# Fitting a nanobody to the chaperone NapD

The site on NapD poses a mixed chemical problem. It consists mostly of β-strands, where greasy side chains lie beside aromatic rings and acidic groups. A binder must cover the nonpolar patches without leaving buried polar atoms short of partners.

Target sequence: MSTGDEYHVASFVALVDHDEVSNVRSHIETLPGGEVHIQSETGKLVFTIEAPTHNHIAKQMDLLKDLQGMLSLAPVYHQYISE

Starting nanobody sequence: QVQLQESGGGLVAAGGSLRLSCAASGNTSRLFRMGWYRQAPGKERELVASISRRGMINYADSVKGRFTISRDNAKNTVYLAMASLKPEDTAVYYCAAQRLDFNLERLTITLTFSYWGQGTQVTVSS

Structure prediction before any mutation:
């Protein structure tokens, strides 16, 4: 059984209402471990969330899907490292 | 691409300390995660420590409390402070880095450890 630190990172694609892109981006950038890497001209955000557990990422995903202007949110990639 | 250059290895007595540095150069934008692996003769390469651009850290259990990883994003440099060294820590230490690979048409991001340094020897005498 691993008792060491875990490290999780997941990537996401979000489609955000044009008028809310700045607010959603700012929200993601203020999350512990959140970072936006791509913002398209069409209102898509591609970002990552790092976290010590899978459950933290899952909770953030649930909260993000309810943000004002979030039209869709899809996970794309998940990696973890445990020791 | 990206070139990684380790420094700071050497011979040290058991109980001693060393500090490794790894400087990244070249196309270093979007280096996401950097870290240290080690390989002793006859053994597989193993993770020692890694640190993300946002400062999230992972250590191997065998080095917790003795080793400290840190990172200077402005210099694209990662450091490993090693204390209370044991003969079992003897190995070649490799710097590794993950870069975010973007595909804007598919809107995908992937991470692999894609870049490796040539290694620096750490030898801990009893």
């Amino acid at each position: 059984m691993s008792t060491g630190d875990e490290y999780h990172v997941a990537s996401f694609v979000a489609l955000v209402d044009h008028d809310e892109v700045s607010n959603v981006r700012s929200h993601i950038e203020t999350l512990p471990g959140g970072e936006v890497h791509i913002q398209s001209e069409t209102g898509k955000l591609v970002f990552t969330i790092e976290a010590p557990t899978h459950n933290h990422i899952a909770k953030q995903m649930d909260l993000l899907k309810d943000l004002q202007g979030m039209l869709s949110l899809a996970p794309v990639y998940h990696q973890y490292i445990s020791e | 691409q990206v070139q990684l250059q380790e420094s700071g290895g050497g011979l040290v007595a058991a109980g001693g300390s060393l500090r490794l540095s790894c400087a990244a150069s070249g196309n270093t934008s979007r280096l996401f995660r950097m870290g240290w692996y080690r390989q002793a003769p006859g053994k597989e390469r193993e993770l020692v420590a890694s640190i993300s651009r946002r400062g999230m850290i992972n250590y191997a259990d065998s080095v917790k409390g003795r080793f400290t990883i840190s990172r200077d994003n402005a210099k694209n440099t990662v450091y490993l402070a090693m204390a209370s060294l044991k003969p079992e820590d003897t190995a070649v230490y490799y710097c590794a880095a993950q870069r975010l690979d973007f595909n804007l048409e598919r809107l995908t991001i992937t991470l692999t450890f894609s870049y490796w340094g040539q290694g620096t020897q750490v030898t801990v005498s009893s």

All structures and binding effects here are predictions from computer-built interfaces, not measurements. Numbering runs sequentially along each chain, without an antibody scheme.

At the start, the nanobody's CDR1 and CDR2 loops meet target Glu29, Glu35 and Glu50, while CDR3 lies across the strands near target His37, Val46 and Tyr77. Every mutation is made in the nanobody, and each design is compared with the parent sequence, meaning the best so far.

## Design 1: valine in place of Ile109

Problem: What consequence does this CDR3 mutation have for binding?

Solution: Essentially none is predicted, and the parent sequence stays. Ile109 rests against target Ser11, His37 and Val46. Valine keeps the branched, nonpolar shape with one carbon fewer, but the variant cannot be placed reliably, so its contacts are unknown.

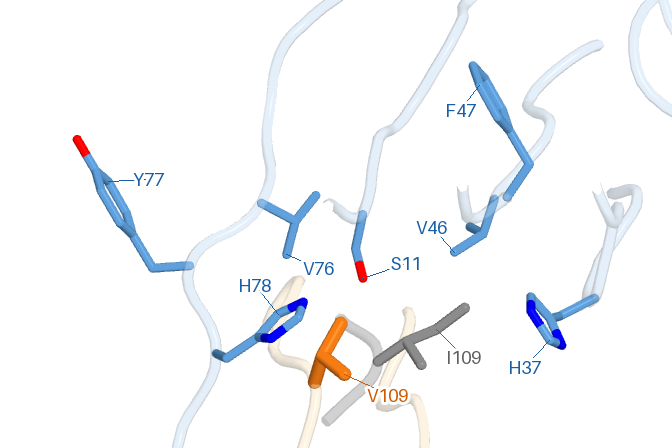
Valine (orange) in place of Ile109 (gray), with target residues in blue, including Ser11, His37 and Val46. In every panel, a dashed line is a polar contact in that particular model; a bond that most other predictions lack is treated as absent in the text.

## Design 2: isoleucine in place of Leu31, valine in place of Leu111, aspartate in place of Thr112, threonine in place of Ser114

Problem: Should this variant be considered a downgrade?

Solution: No, it is a lateral move in predicted binding and is not kept. Positions 31 (CDR1), 112 and 114 (CDR3) make no lasting contact before or after. Val111 settles against target Tyr77 and Gln79, which leucine only grazes, and the Ile109 backbone gains a hydrogen bond to target Ser11. Meanwhile, Arg54 loses its salt bridge to target Glu29 and Leu107 leaves target Val13. These changes may cancel.

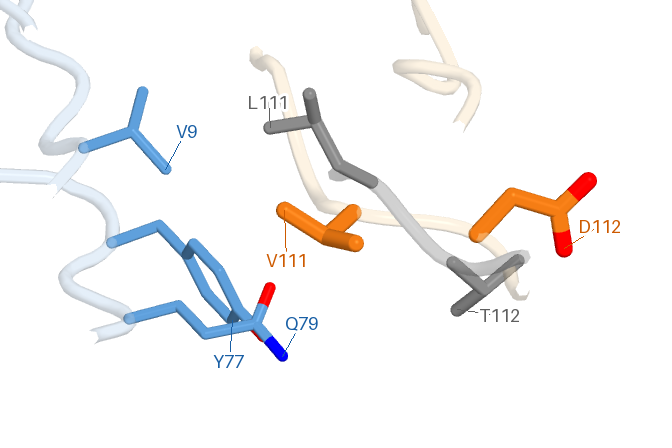
Valine in place of Leu111 and aspartate in place of Thr112, with target Val9, Tyr77 and Gln79.

## Design 3: lysine in place of Arg54, isoleucine in place of Met56, histidine in place of Phe102, valine in place of Leu104

Problem: Is this set beneficial, detrimental or neutral?

Solution: Beneficial, by prediction, and it becomes the parent sequence. In CDR2, Lys54 keeps arginine's hydrogen bonds to the backbone of target Glu29 and Gly34, but drops the Glu29 salt bridge and the Glu35 contact. Ile56 still touches target Tyr7 and Glu50, exchanging Ala51 for Gly33. In CDR3, His102 stays on target His37 and Ile38, and Val104 on Ile38.

Asp61 gains a hydrogen bond to the backbone of target Gly4, while positions 108 to 110 lose some packing. The contacts do not clearly explain the gain, and no single mutation can be credited.

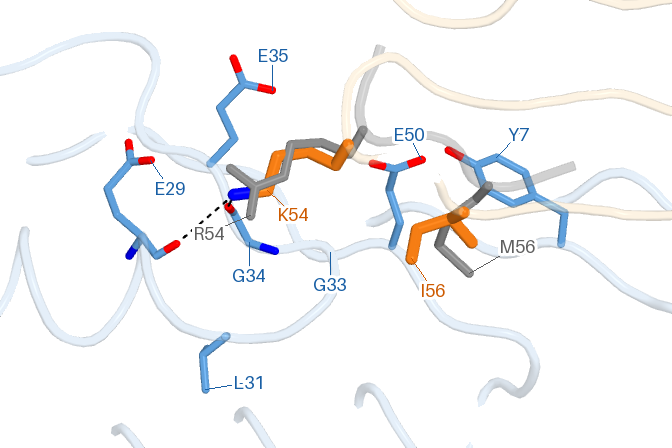
Lysine in place of Arg54 and isoleucine in place of Met56, with target Tyr7, Glu29, Gly33, Gly34 and Glu50.

## Design 4: histidine in place of Phe32, valine in place of Ile109

Problem: Is this variant worse at binding than the parent sequence?

Solution: Yes, it is predicted to be worse and is set aside. Phe32 in CDR1 covers target Val9 and Glu50, and Ile109 touches target Ser11. Both replacements offer less nonpolar surface, but without a dependable pose the cause is uncertain.

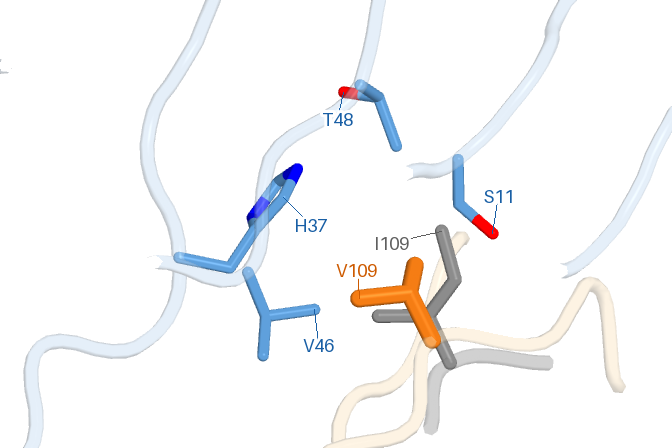
Valine in place of Ile109, with target Ser11, His37, Val46 and Thr48.

## Design 5: tyrosine in place of Phe32, tyrosine in place of Arg33

Problem: Does binding go down after these CDR1 mutations?

Solution: Yes, predicted binding falls sharply, so neither is kept. Arg33 lies against target Tyr7 and forms a salt bridge with target Glu50, which neutral tyrosine cannot reproduce. Tyr32 adds a hydroxyl to a ring already against target Val9 and Glu50. Lost charge or crowding could be responsible, though no trustworthy pose emerges.

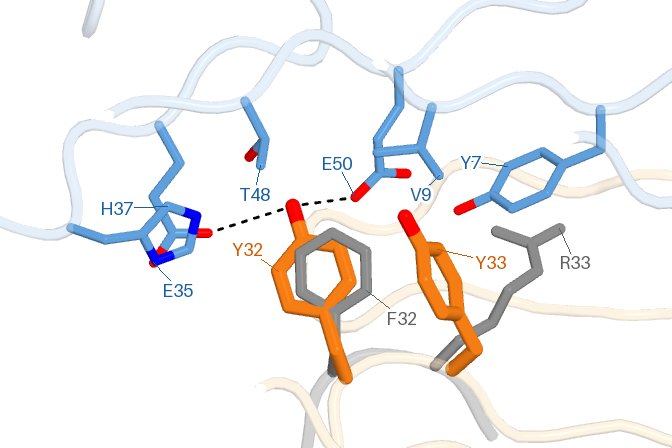
Tyrosine in place of both Phe32 and Arg33, with target Tyr7, Val9 and Glu50.

## Design 6: methionine in place of Ile56, proline in place of Leu107, valine in place of Leu111, tyrosine in place of Phe113

Problem: Is binding better after these mutations, or not?

Solution: It is expected to be worse, and the parent sequence stands. Position 56 reverts to its starting residue. The others alter CDR3 packing: Leu107 on target Lys44 and Val46, Leu111 on target Val9, and Phe113 on target Ile81. Proline restricts the backbone and might distort the loop, but the variant's placement is too uncertain to tell.

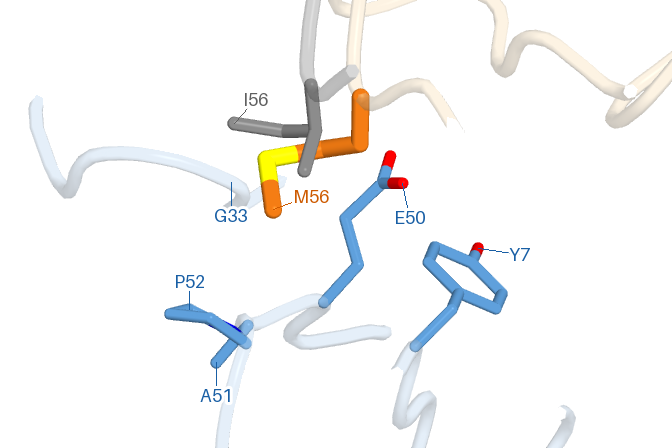
Methionine in place of Ile56, with target Tyr7, Gly33 and Glu50.

## Design 7: asparagine in place of Lys54, asparagine in place of Leu100

Problem: How does this pair affect binding?

Solution: Predicted binding becomes much weaker, and the pair is dropped. Lys54 hydrogen-bonds to the backbone of target Glu29 and Gly34, while Leu100 in CDR3 leans on target His37. Asparagine lacks lysine's reach and charge and leucine's greasy surface. Either loss could matter, but no reliable pose is available.

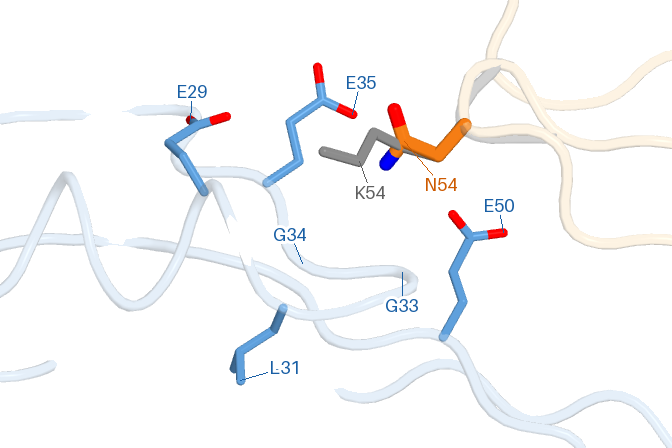
Asparagine in place of Lys54, laid onto the earlier design's pose, with target Glu29, Gly34 and Glu35.

## Design 8: phenylalanine in place of His102, aspartate in place of Asn103

Problem: Do these CDR3 mutations amount to a downgrade?

Solution: No, predicted binding is about level, and the parent sequence remains. Phenylalanine covers target His37 and Ile38 as histidine does, suggesting that either ring fits. Asn103 only brushes target Ile38, and aspartate makes no stable contact. Arg33 gains a hydrogen bond to target Tyr7, and Thr108 and Ile109 regain target Val76 and Val46, respectively, without net benefit.

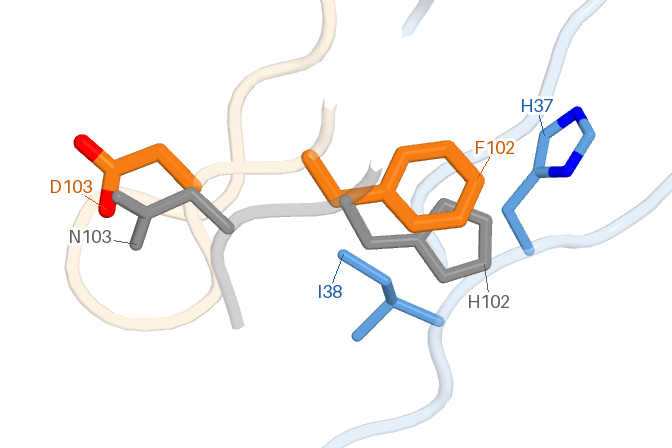
Phenylalanine in place of His102 and aspartate in place of Asn103, with target His37 and Ile38.

## Design 9: tryptophan in place of Arg33, arginine in place of Ser52, histidine in place of Asn58, serine in place of Ile109

Problem: Which label fits: beneficial, detrimental or neutral?

Solution: Strongly detrimental in the prediction, so nothing carries forward. The Arg33 salt bridge and the Ser52 hydrogen bond both engage target Glu50, and bulkier residues at both positions may disrupt that arrangement. Asn58 in CDR2 touches target Asp5, and Ile109 touches target Ser11. With no convincing pose, the loss cannot be apportioned.

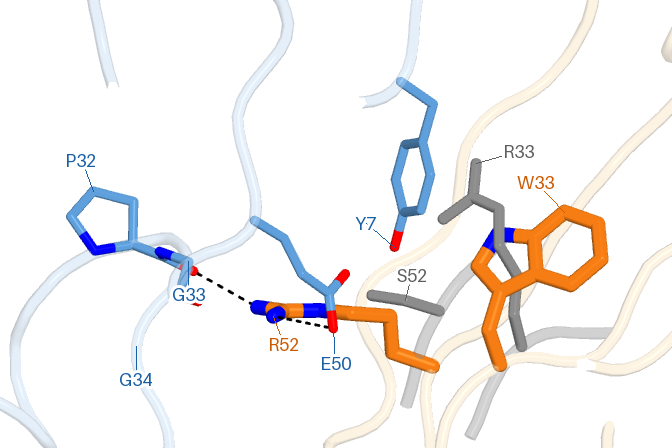
Arginine in place of Ser52 and tryptophan in place of Arg33, with target Tyr7, Gly33 and Glu50.

## Design 10: tyrosine in place of Ser50, methionine in place of Gln98, valine in place of Ile109

Problem: Does this variant bind worse than the parent sequence?

Solution: No, it is predicted to bind better and becomes the new parent sequence. In CDR2, Tyr50 reaches target Tyr7 where serine has no steady partner. In CDR3, Met98 lies against target Tyr7 and Ile81, whereas glutamine merely grazes target Gln79. Val109 trades packing on target Ser11 for His37, and its backbone hydrogen-bonds to target Tyr77.

Target Glu83 gains a salt bridge from the nanobody's Arg33 and a hydrogen bond from its framework Tyr37. Lys54 touches target Glu35, while Ile56 leaves target Tyr7 and links to target Gly4 and Asp5 disappear. Added nonpolar coverage plausibly helps, although no mutation is isolated.

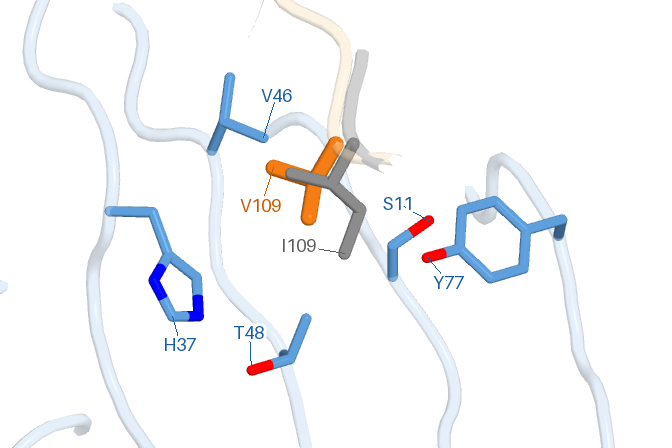
Valine in place of Ile109, with target Ser11, His37, Thr48 and Tyr77.

## Design 11: glutamine in place of Ile56, tryptophan in place of His102, methionine in place of Thr110

Problem: After these mutations, is binding going down?

Solution: Yes, predicted binding declines, and they are discarded. Gln56 keeps target Glu50, reaches target Pro32 and hydrogen-bonds to the backbone of target Gly33. Trp102 covers target His37 and Ile38, and Met110 sits more fully on target Tyr77. However, His102's hydrogen bond to target His37 and Val109's to target Tyr77 vanish. The extra packing apparently fails to compensate.

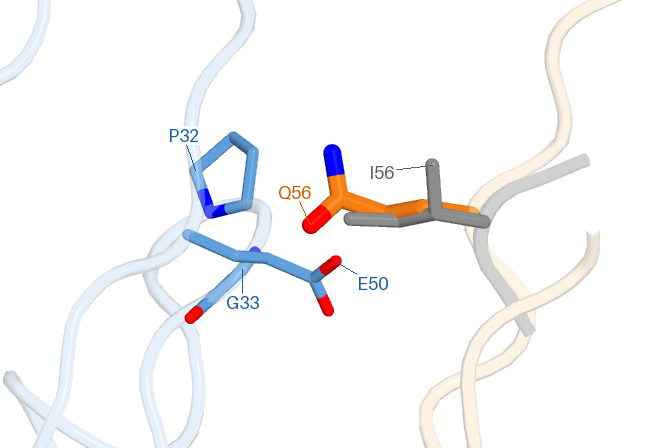
Glutamine in place of Ile56, with target Pro32, Gly33 and Glu50.

## Design 12: histidine in place of Phe32, valine in place of Thr108

Problem: Is binding better with this pair, or not?

Solution: Far better, as computed, and both mutations join the parent sequence. His32 keeps a ring against target Glu50 and adds a hydrogen bond that phenylalanine cannot make. Thr108 barely reaches target Ile38, whereas nonpolar Val108 meets target Val76. Val109's backbone hydrogen bond moves from target Tyr77 to Ser11, and Leu111 picks up target Tyr7 as Met98 leaves it.

Both replacements suit their partners chemically, so they share the credit. His32 and Val109 also occur together in the weaker design 4, suggesting that their value depends on the surrounding residues.

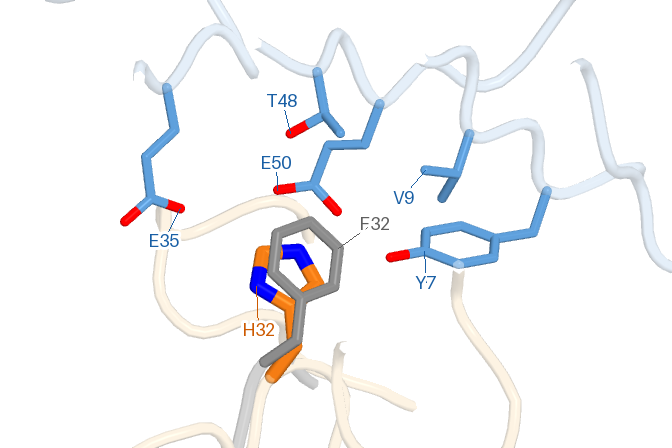
Histidine in place of Phe32, with target Tyr7, Val9, Thr48 and Glu50.

## Design 13: phenylalanine in place of Leu100, histidine in place of Leu107, arginine in place of Leu111

Problem: What consequence do these CDR3 mutations have for binding?

Solution: It is predicted to weaken greatly, so the parent sequence stays. Leu100 skims target Glu35 and His37, and Leu107 covers target Val46. Leu111 rests on target Tyr7, with a backbone hydrogen bond to target Gln79. Polar or charged groups may suit the latter two packing positions poorly, though no dependable pose confirms this.

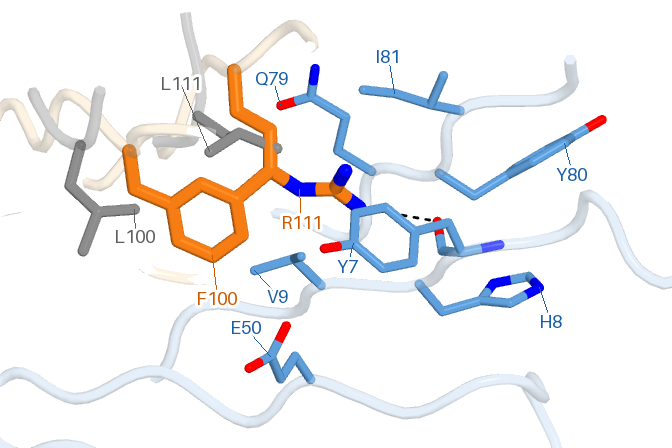
Arginine in place of Leu111 and phenylalanine in place of Leu100, with target Tyr7, Val9, Glu50 and Gln79.

## Design 14: serine in place of Thr112

Problem: Should this CDR3 mutation count as a downgrade?

Solution: No, it is a predicted upgrade and is kept. Neither residue holds a contact with the target, but Val108 now touches target Tyr77. Removing a methyl group may let the loop settle differently.

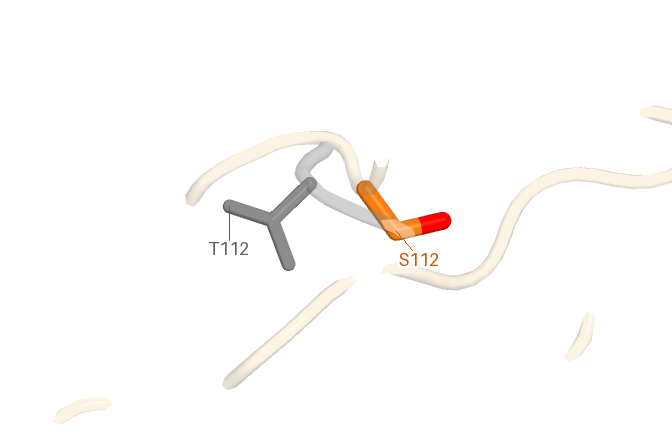
Serine in place of Thr112, with no target residue close enough to draw.

## Design 15: proline in place of Ser114

Problem: Is this CDR3 mutation beneficial, detrimental or neutral?

Solution: It is predicted to be beneficial and enters the parent sequence. Neither residue steadily touches the target, so contacts do not explain the gain. Proline might stiffen the base of the loop.

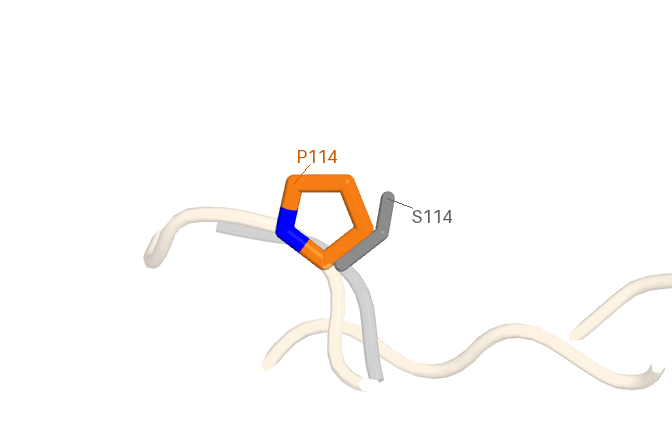
Proline in place of Ser114, with no target residue near enough to show.

## Design 16: histidine in place of Val108

Problem: Is this variant the poorer binder?

Solution: Yes, according to the prediction, and valine stays. Val108 meets target Val76, whereas histidine lies against target Tyr77. A compact nonpolar group probably suits the Val76 patch better than a larger, polar ring.

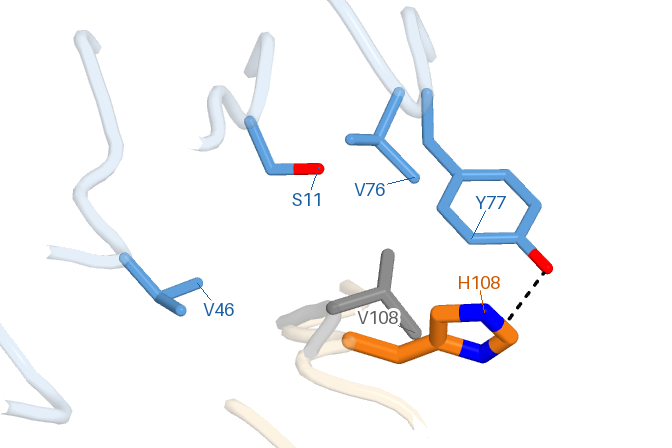
Histidine in place of Val108, with target Val76 and Tyr77.

## Design 17: valine in place of Leu111

Problem: Does binding go down after this mutation?

Solution: Yes, predicted binding drops steeply, and leucine is retained. Valine exchanges target Tyr7 for Val9 and Tyr77, and its backbone hydrogen bond moves from target Gln79 to Tyr77, suggesting that the loop slips. His32 loses its hydrogen bond to target Glu50, and His102 leaves target Ile38. New packing by Met98, Val104 and Phe113 does not make up the difference.

The same mutation is tolerated among others in design 2, where leucine scarcely touches the target. Leucine's reach seems to matter once the loop adopts its later arrangement.

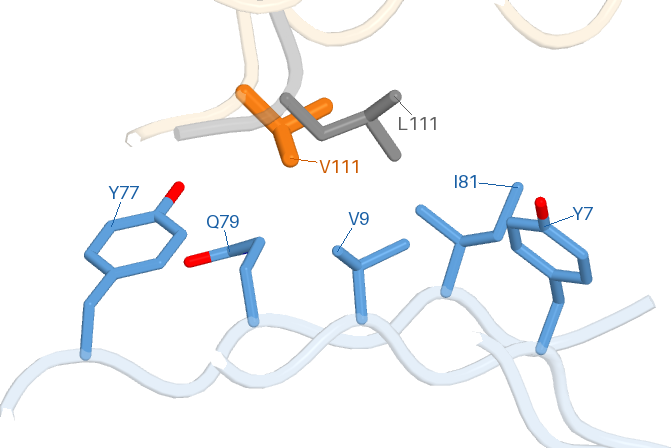
Valine in place of Leu111, with target Tyr7, Val9, Tyr77 and Gln79.

## What this target wants

Design 15 is the best overall, combining the mutations of designs 3, 10, 12, 14 and 15. Its interface is modelled with confidence, and its predicted binding is far better than that of the start.

Final nanobody sequence: QVQLQESGGGLVAAGGSLRLSCAASGNTSRLHRMGWYRQAPGKERELVAYISRKGIINYADSVKGRFTISRDNAKNTVYLAMASLKPEDTAVYYCAAMRLDHNVERLVVTLSFPYWGQGTQVTVSS

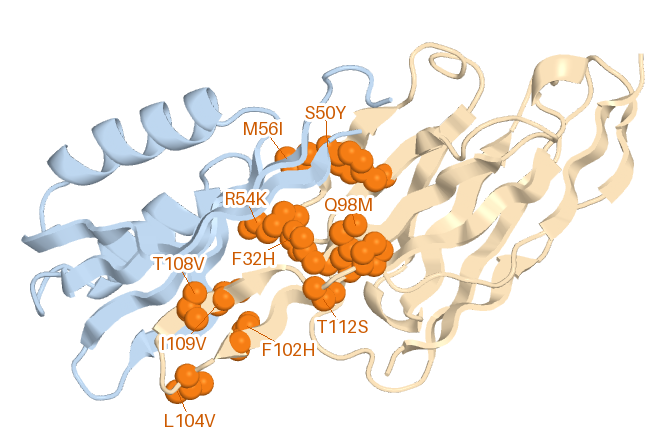
The final complex, with the target in pale blue, the nanobody in pale orange and side chains that differ from the start as orange spheres.

The predictions favor hydrogen-bond donors and positive charges facing the target's glutamates. The nanobody's His32 and Ser52 serve Glu50, its Arg53 and Lys54 pair with Glu35 and Glu29, respectively, and its Arg33 and Tyr37 hold Glu83.

Across the strands, they favor well-fitted rings and nonpolar side chains. Nanobody Tyr50 and Leu111 cover target Tyr7, Met98 meets target Ile81, Leu107 meets target Val46, and Val108 meets target Val76. A modest ring at nanobody position 102 suits target His37 and Ile38. The backbones of Val109 and Leu111 anchor CDR3 to target Ser11 and Gln79, while Ser112 and Pro114 appear to help indirectly.

The clearest changes to avoid in this final arrangement are shortening Leu111 to valine and putting histidine at 108. Removing the positive charge at 33 or 54, crowding position 52 and replacing Leu107 are also disfavored, though only on the evidence of combined mutations.